Target, a peptidase C39-like domain-containing protein from the Terrabacteria group: MQPTQLAVNLIKQMPELPTGCEITAVTMMLQYAGQPVDKVTLAHEMPYDDSDWNKGFVGDPFTENGDSIYPPALVGLVTKYAGHAVDLSGKSITQLKQFLAEKQHPIVVWVGQFDGFATHALVMTGFDDQQIYYNDCWTGERTFMSTEGFEQIRLKKMKLAISY

Starting minibinder: QEFLDEDDDNWGEFDYKNFREVFKEFIDYMFEELEGDDDELLDLLENVDFPDDLDEEGYNRYMEVFEAFEKAYEKKVKKKR

Computed backbone of the complex, before any changes:
Amino acid sequence: MQPTQLAVNLIKQMPELPTGCEITAVTMMLQYAGQPVDKVTLAHEMPYDDSDWNKGFVGDPFTENGDSIYPPALVGLVTKYAGHAVDLSGKSITQLKQFLAEKQHPIVVWVGQFDGFATHALVMTGFDDQQIYYNDCWTGERTFMSTEGFEQIRLKKMKLAISY
Amino acid sequence: QEFLDEDDDNWGEFDYKNFREVFKEFIDYMFEELEGDDDELLDLLENVDFPDDLDEEGYNRYMEVFEAFEKAYEKKVKKKR
């Protein structure tokens, strides 16, 4: 499998979205898809729900008290802007590498117990023989970690993932 | 080079069999991580029913358990970013 690196814009979630990692990651992905969207607009447009992460964002992403949103709830928003959405939840890291190489699309992934947080979302932007490259909207960095390490943190959030 | 895709690896088709295996792997990991530390969370994980159906109904059952666990687990760990 040939190395892949996609030039995905880097967007920080702070200061506007203290708990908006998922929608900030989706914004980076949709900008890569050519859409002139911003994280605050998408944070207002995404669905909200009182308790079910699969139906909408629970809580308020503009405060420290936001909770989360999961791929099923984001399919509609991603389809609206990208014309298509694909729920990649449960795919192995090998399959995600294949998707990146074949489609040339970045992937929003959910990760757990990462950098001291129970839940976070990253944008997988590429890979080589040993490493996964990603954008982190919390630290504001384009960085990487080992393929094995990336798979371990994905498992803690059921390998939830979405792309287009 | 284009990857040759088998019918069961279609990107537009959700793989319920694979997701069931991921759910089992998650349960095994969390049970090991929580052993001896939290009887309430361990009890929730020990009572998981694995339906034989590999379809959307089965997926919804797994996600209900995962969501219940995550809500209880997040109260005990650091908040989400």

The site centred on the target's Met158, which met the binder's Phe19, Val22, Phe23 and Phe26 from helix 2 and Phe66 from helix 4. To one side, the binder's Trp11 lay against the target's Leu88, Lys91, Gln95, Gln98 and Phe99. To the other, helix 4 ran past the target's Tyr70, Trp53 and Asp52, and the binder's tail reached the target's Phe117 and Trp138.

All structures and outcomes here were computed, and none was tested in the laboratory. Each variant was compared with the parent sequence, the best design up to that point, and every swap was made in the binder.

## Variant 1: position 12

Aspartate in place of the loop residue Gly12 ranked lower. Neither residue held a consistent contact with the target, but the binder moved, and the neighbouring Trp11 lost the target's Leu88, Gln95 and Gln98. New contacts with the target's Leu155 and Ser89 evidently did not compensate. Glycine may have allowed a backbone shape that seated the tryptophan.

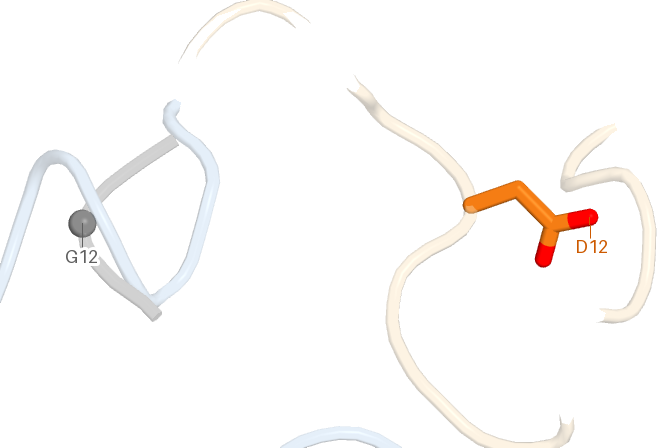
Aspartate in place of Gly12, with the old binder overlaid on the new pose, the old residue gray, the new orange, and no target residue (blue in these close-ups) near enough to draw. Dashes in these pictures mark polar contacts in a single prediction; the description keeps to bonds found in a majority of the models.

## Variant 2: position 80

Arginine in place of Lys80, in the tail, left the ranking about level, and the parent sequence stayed. Lysine had formed a salt bridge with the target's Glu22 and hydrogen bonds to the backbone of Thr19 and Asp67. Arginine lay against the target's Phe117 instead, suggesting that this polar network was dispensable or replaceable.

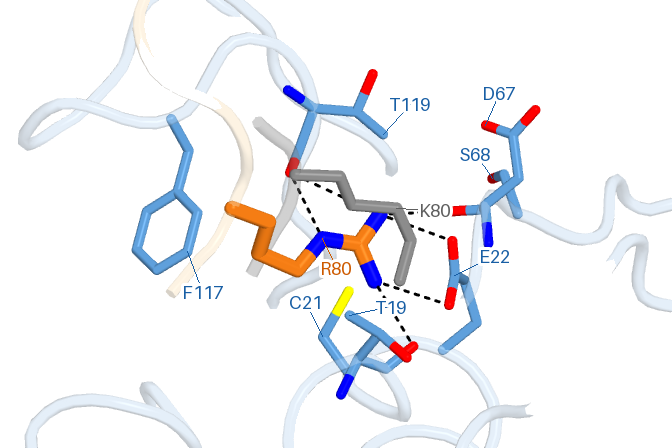
Arginine in place of Lys80, with the target's Thr19, Glu22, Asp67 and Phe117.

## Variant 3: position 66

Arginine in place of Phe66, on helix 4, was predicted to diminish binding sharply. The ring had nestled against the target's Tyr70, Lys157 and Met158, and without it the binder could not be placed reliably. A flexible cation was probably a poor substitute for a broad nonpolar ring, especially beside a lysine.

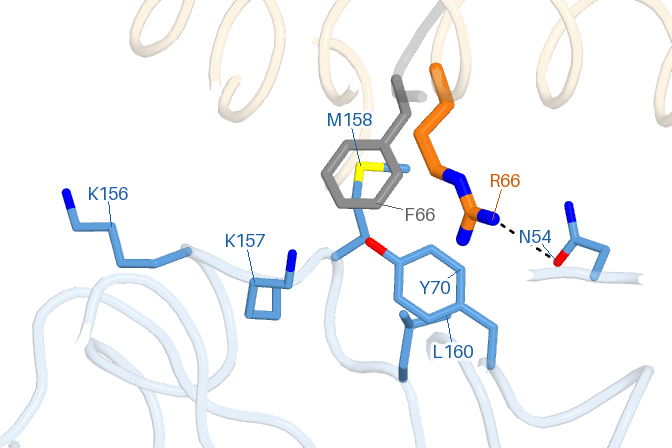
Arginine in place of Phe66, with the target's Tyr70, Lys157 and Met158.

## Variant 4: position 59

With phenylalanine in place of Tyr59, on helix 4, the design ranked lower and its placement became uncertain. Tyrosine had only grazed the target's Asn54 and Pro72, so the contacts did not explain why removing its hydroxyl mattered.

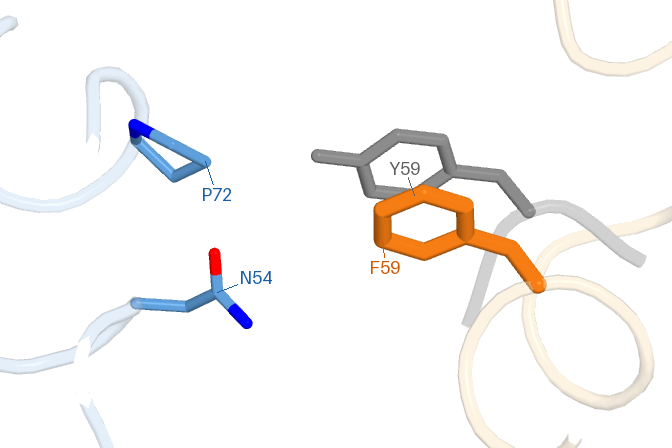
Phenylalanine in place of Tyr59, with the target's Asn54 and Pro72.

## Variant 5: position 62

Glutamine in place of Tyr62, also on helix 4, ranked higher and gave the new parent sequence. Neither side chain engaged the target consistently, and the binder's Lys80 even lost touch with the target's Thr119. Any benefit may have arisen within the binder's own fold.

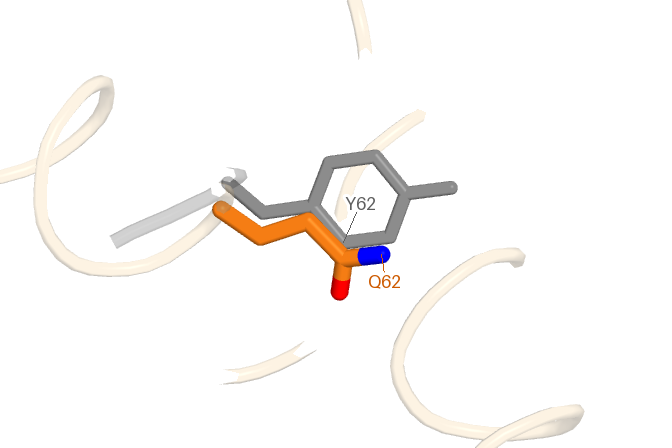
Glutamine in place of Tyr62, with no target residue near enough to draw.

## Variant 6: position 12

Leucine in place of Gly12 ranked far lower. Glycine had just brushed the target's Val86, while the leucine variant yielded no dependable binding arrangement. Since both a charged and a nonpolar replacement had fared poorly, the loop probably needed glycine's small size or backbone freedom.

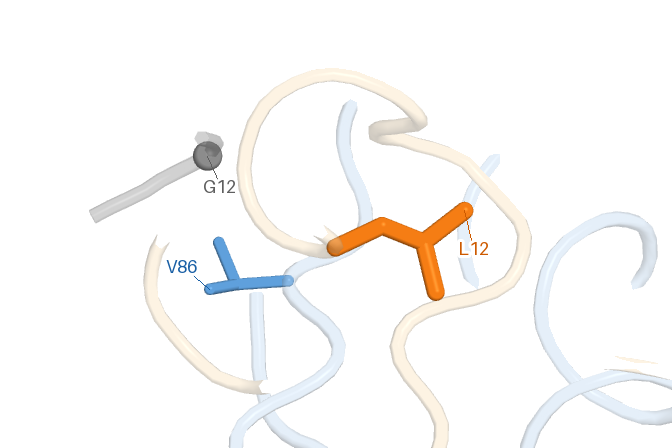
Leucine in place of Gly12, overlaid on the parent's pose, with the target's Val86.

## Variant 7: position 15

Glutamine in place of the loop residue Asp15 was predicted to diminish binding greatly. Aspartate had made only glancing contact with the target's Lys91, yet the swap left the binder's position unresolved. The short acid may have shaped the loop before helix 2, or offered a favourable charge near that lysine.

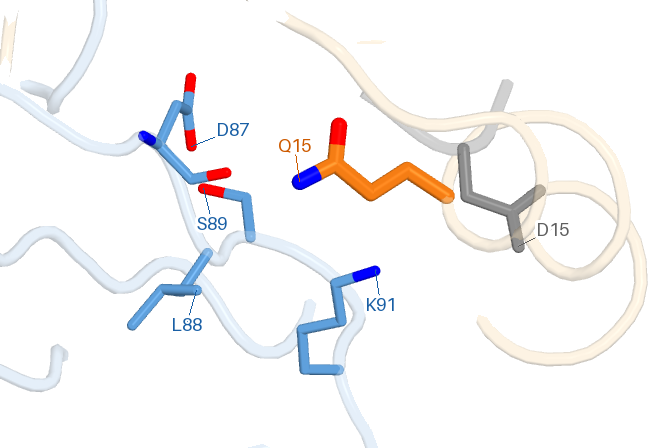
Glutamine in place of Asp15, overlaid on the parent's pose, with the target's Asp87, Ser89 and Lys91.

## Variant 8: position 15

Glutamate in place of Asp15 ranked lower. The longer acid skimmed the target's Asp87 instead of Lys91, and the binder shifted. Its Phe14 left the target's Ser89, and its Asn18 and Val22 left the target's Gly90, although Lys17 and Phe19 found new contacts nearby. Keeping the charge appeared to soften the loss seen with glutamine, but aspartate's length seemed to matter too.

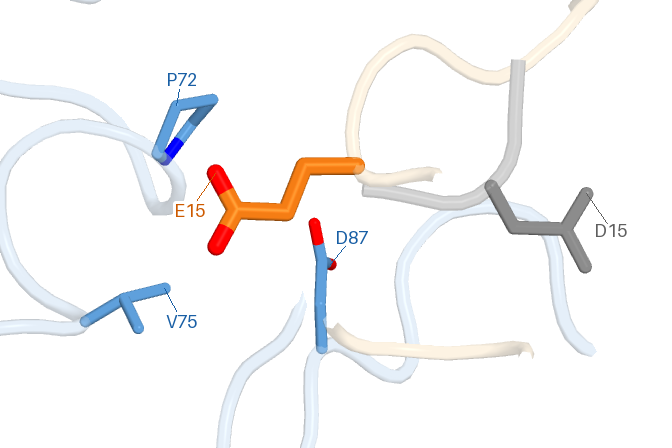
Glutamate in place of Asp15, with the old binder overlaid on the new pose and the target's Pro72, Val75 and Asp87.

## Variant 9: positions 19, 33 and 73

Methionine in place of Phe19, glutamine in place of Glu33 and histidine in place of Tyr73 together ranked lower. Methionine kept the target's Ser89 and Met158 but no longer reached Leu160. Histidine lost tyrosine's hydrogen bond to the target's Gln113, and glutamine lost glutamate's faint contact with the same residue. The cost could not be assigned to any one swap.

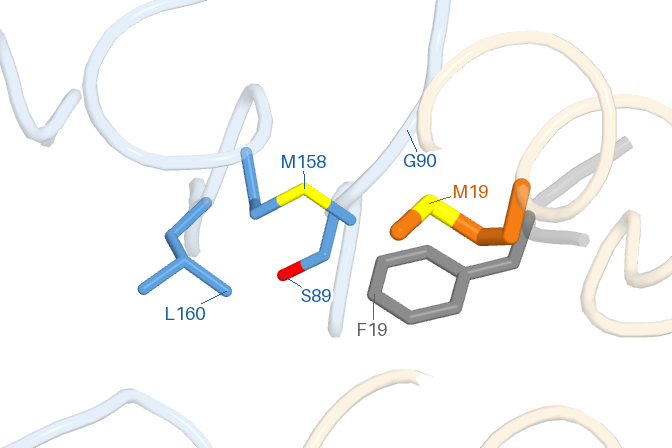
Methionine in place of Phe19, with the target's Ser89, Met158 and Leu160.

## Variant 10: position 66

Isoleucine in place of Phe66 ranked far lower. It still met the target's Met158 but gave up Tyr70 and Lys157. Taken with the arginine result, this suggested that nonpolar character alone was insufficient, and that the flat ring was needed to span this surface.

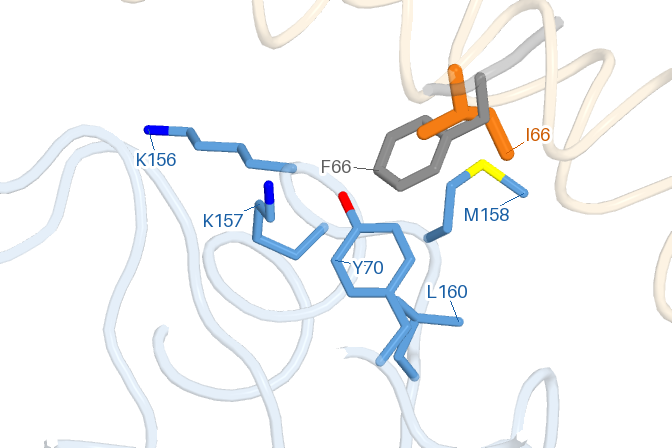
Isoleucine in place of Phe66, with the target's Tyr70, Lys157 and Met158.

## Variant 11: positions 14, 26 and 67

Histidine in place of Phe14, tryptophan in place of Phe26 and lysine in place of Glu67 were jointly predicted to diminish binding severely. In the parent sequence, Phe14 had rested on the target's Asp87 and Ser89, Phe26 on Leu155, Lys156 and Met158, and Glu67 on Trp53, near the like-charged Asp52. No trustworthy complex emerged. Added polarity at 14 or bulk at 26 might have outweighed any relief of repulsion at 67, but the effects could not be separated.

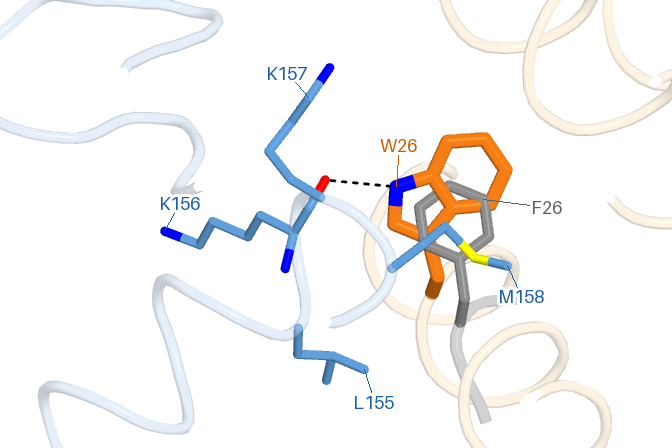
Tryptophan in place of Phe26, with the target's Leu155, Lys156 and Met158.

## Variant 12: position 63

With asparagine in place of Met63, on helix 4, the design ranked far lower. Methionine had lain against the target's Tyr70 and Leu160, and the variant had no well-defined docking position. A short amide probably could not cover that nonpolar patch, and asparagine also tends to weaken helices.

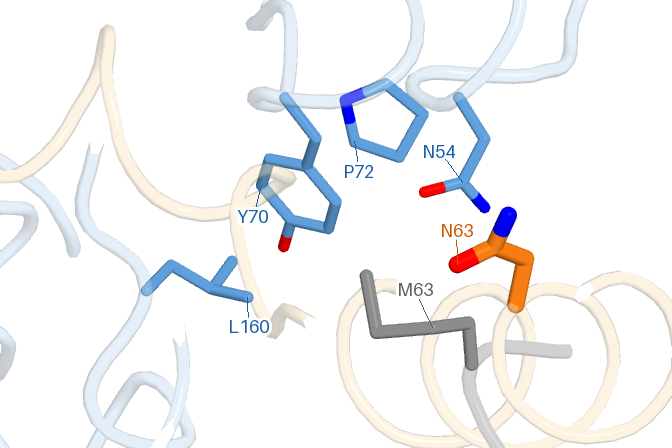
Asparagine in place of Met63, overlaid on the parent's pose, with the target's Tyr70 and Leu160.

## Variant 13: position 22

Glutamine in place of Val22, on helix 2, was predicted to diminish binding. Valine had fitted against the target's Gly90, Met158 and Lys159. Glutamine kept Gly90 and hydrogen-bonded to Lys159 but lost Met158, so the polar bond apparently did not repay the loss of a compact fit.

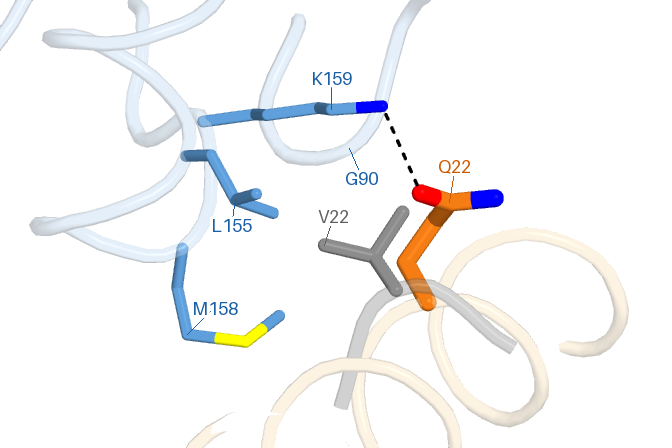
Glutamine in place of Val22, with the target's Gly90, Met158 and Lys159.

## Variant 14: position 19

Leucine in place of Phe19, on helix 2, ranked far lower. It touched the target's Gly90 but none of the ring's partners, Ser89, Met158 and Leu160. The binder's Trp11, Phe14 and Val22 also shed contacts, despite new hydrogen bonds elsewhere. Like methionine earlier, leucine missed the target's Leu160, suggesting that the ring's reach mattered.

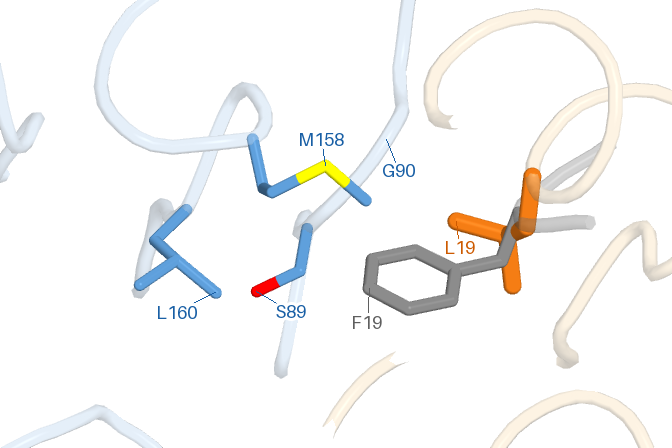
Leucine in place of Phe19, with the target's Ser89, Gly90, Met158 and Leu160.

## Variant 15: position 22

Methionine in place of Val22 was predicted to diminish binding substantially. Valine's fit against the target's Gly90, Met158 and Lys159 gave way to an uncertain arrangement. Both longer side chains, polar and nonpolar, had ranked below valine, which pointed to limited room here.

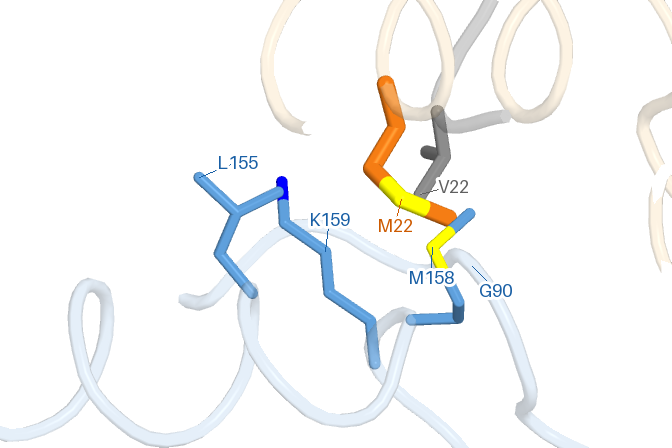
Methionine in place of Val22, with the target's Gly90, Met158 and Lys159.

## Variant 16: position 68

Lysine in place of Ala68, on helix 4, was predicted to boost binding, and the variant became the parent sequence. Neither residue made lasting contact with the target, so the interface offered no explanation. A positive charge may have steadied the helix in this very acidic binder.

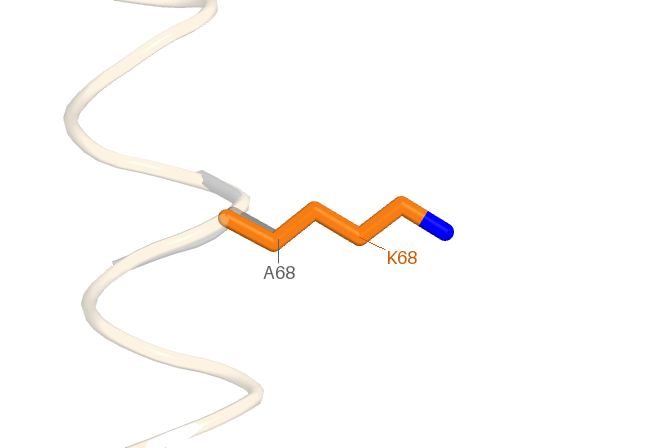
Lysine in place of Ala68, with no target residue near enough to draw.

## Variant 17: positions 18, 30 and 67

Glutamine in place of Asn18, lysine in place of Met30 and glutamine in place of Glu67 ranked higher together, and all were carried forward. Gln18 kept asparagine's hydrogen bond to the target's Gly90 backbone, added one to Gln95, and leaned on Gly90 and Lys91. Lys30 brushed the target's Gln113, with which the binder's Glu33 gained a hydrogen bond. Gln67 exchanged a like-charge approach to the target's Asp52 for a hydrogen bond, keeping Trp53 but losing a bond to Asn54. Longer reach at 18 and less repulsion at 67 were plausible contributors, though no swap was tested alone.

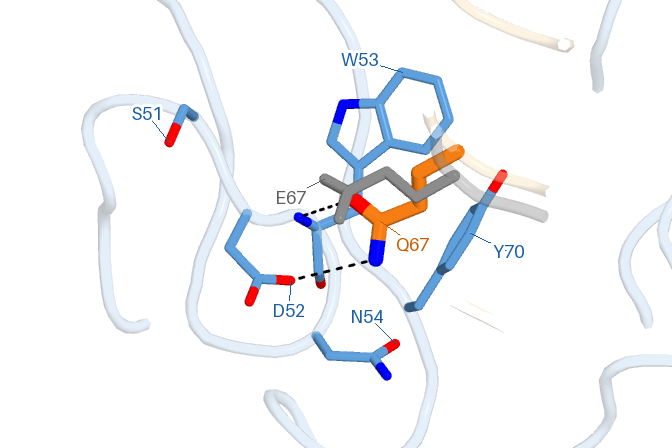
Glutamine in place of Glu67, with the target's Asp52, Trp53 and Asn54.

## Variant 18: position 74

Tyrosine in place of Glu74, on helix 4, ranked lower. Glutamate had formed a salt bridge with the target's Lys157, despite sitting near the target's Asp67. Tyrosine reduced this to a hydrogen bond while touching the target's Trp53, Ala118 and Thr119. The binder's Tyr73 and Val77 also lost their close fit against the target's Gln113 and Ala118, respectively. The ring's added contacts apparently did not offset these losses.

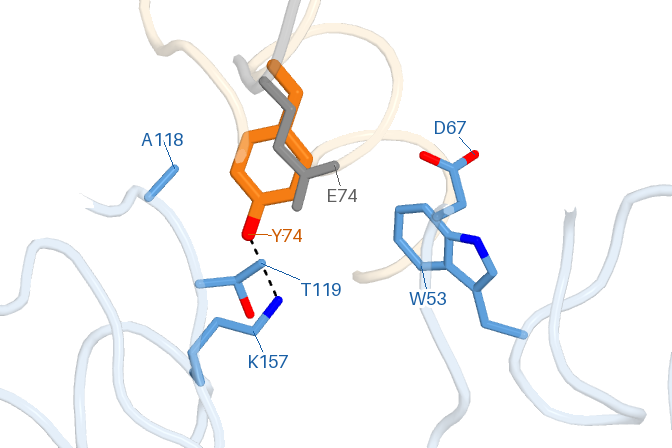
Tyrosine in place of Glu74, with the target's Trp53, Asp67, Ala118, Thr119 and Lys157.

## What the predictions favored

Variant 17 was the best design overall, carrying Gln18, Lys30, Gln62, Gln67 and Lys68. It ranked far higher than the start, and its interface was predicted with confidence.

Final sequence: QEFLDEDDDNWGEFDYKQFREVFKEFIDYKFEELEGDDDELLDLLENVDFPDDLDEEGYNRQMEVFQKFEKAYEKKVKKKR

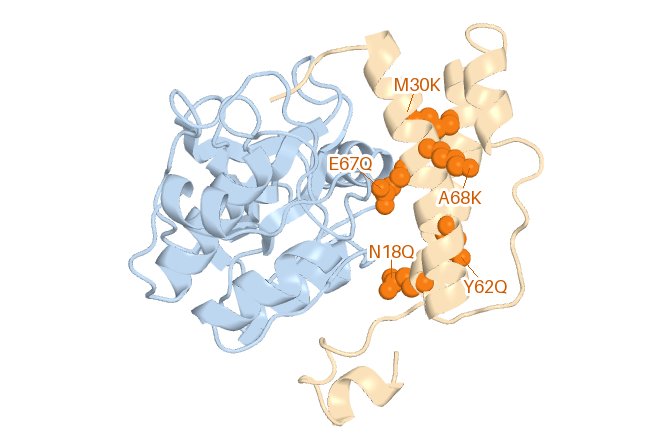
The final complex, with the target pale blue, the binder pale orange and side chains that differ from the start as orange spheres.

The predictions favored a closely fitted nonpolar core around the target's Met158, Tyr70 and Leu160. On the binder, that meant aromatic rings at 19 and 66, a compact valine at 22 and methionine at 63. Trp11, Phe14, Phe23 and Phe26 also carried the interface, though none was varied alone. Gly12, Asp15 and Tyr59 were worth keeping despite their scant contacts.

Around that core, the favored design had polar partners: Gln18 for the target's Gly90 and Gln95, neutral Gln67 for its Asp52, Tyr73 for its Gln113, and acids at 70 and 74 for its Lys157. Outside the interface, Gln62 and Lys68 each helped. The swaps to avoid, by these predictions, were those that removed the core rings, lengthened residue 22, put a short polar group at 63, disturbed the loop at 12 or 15, or traded the salt bridge at 74 for bulk.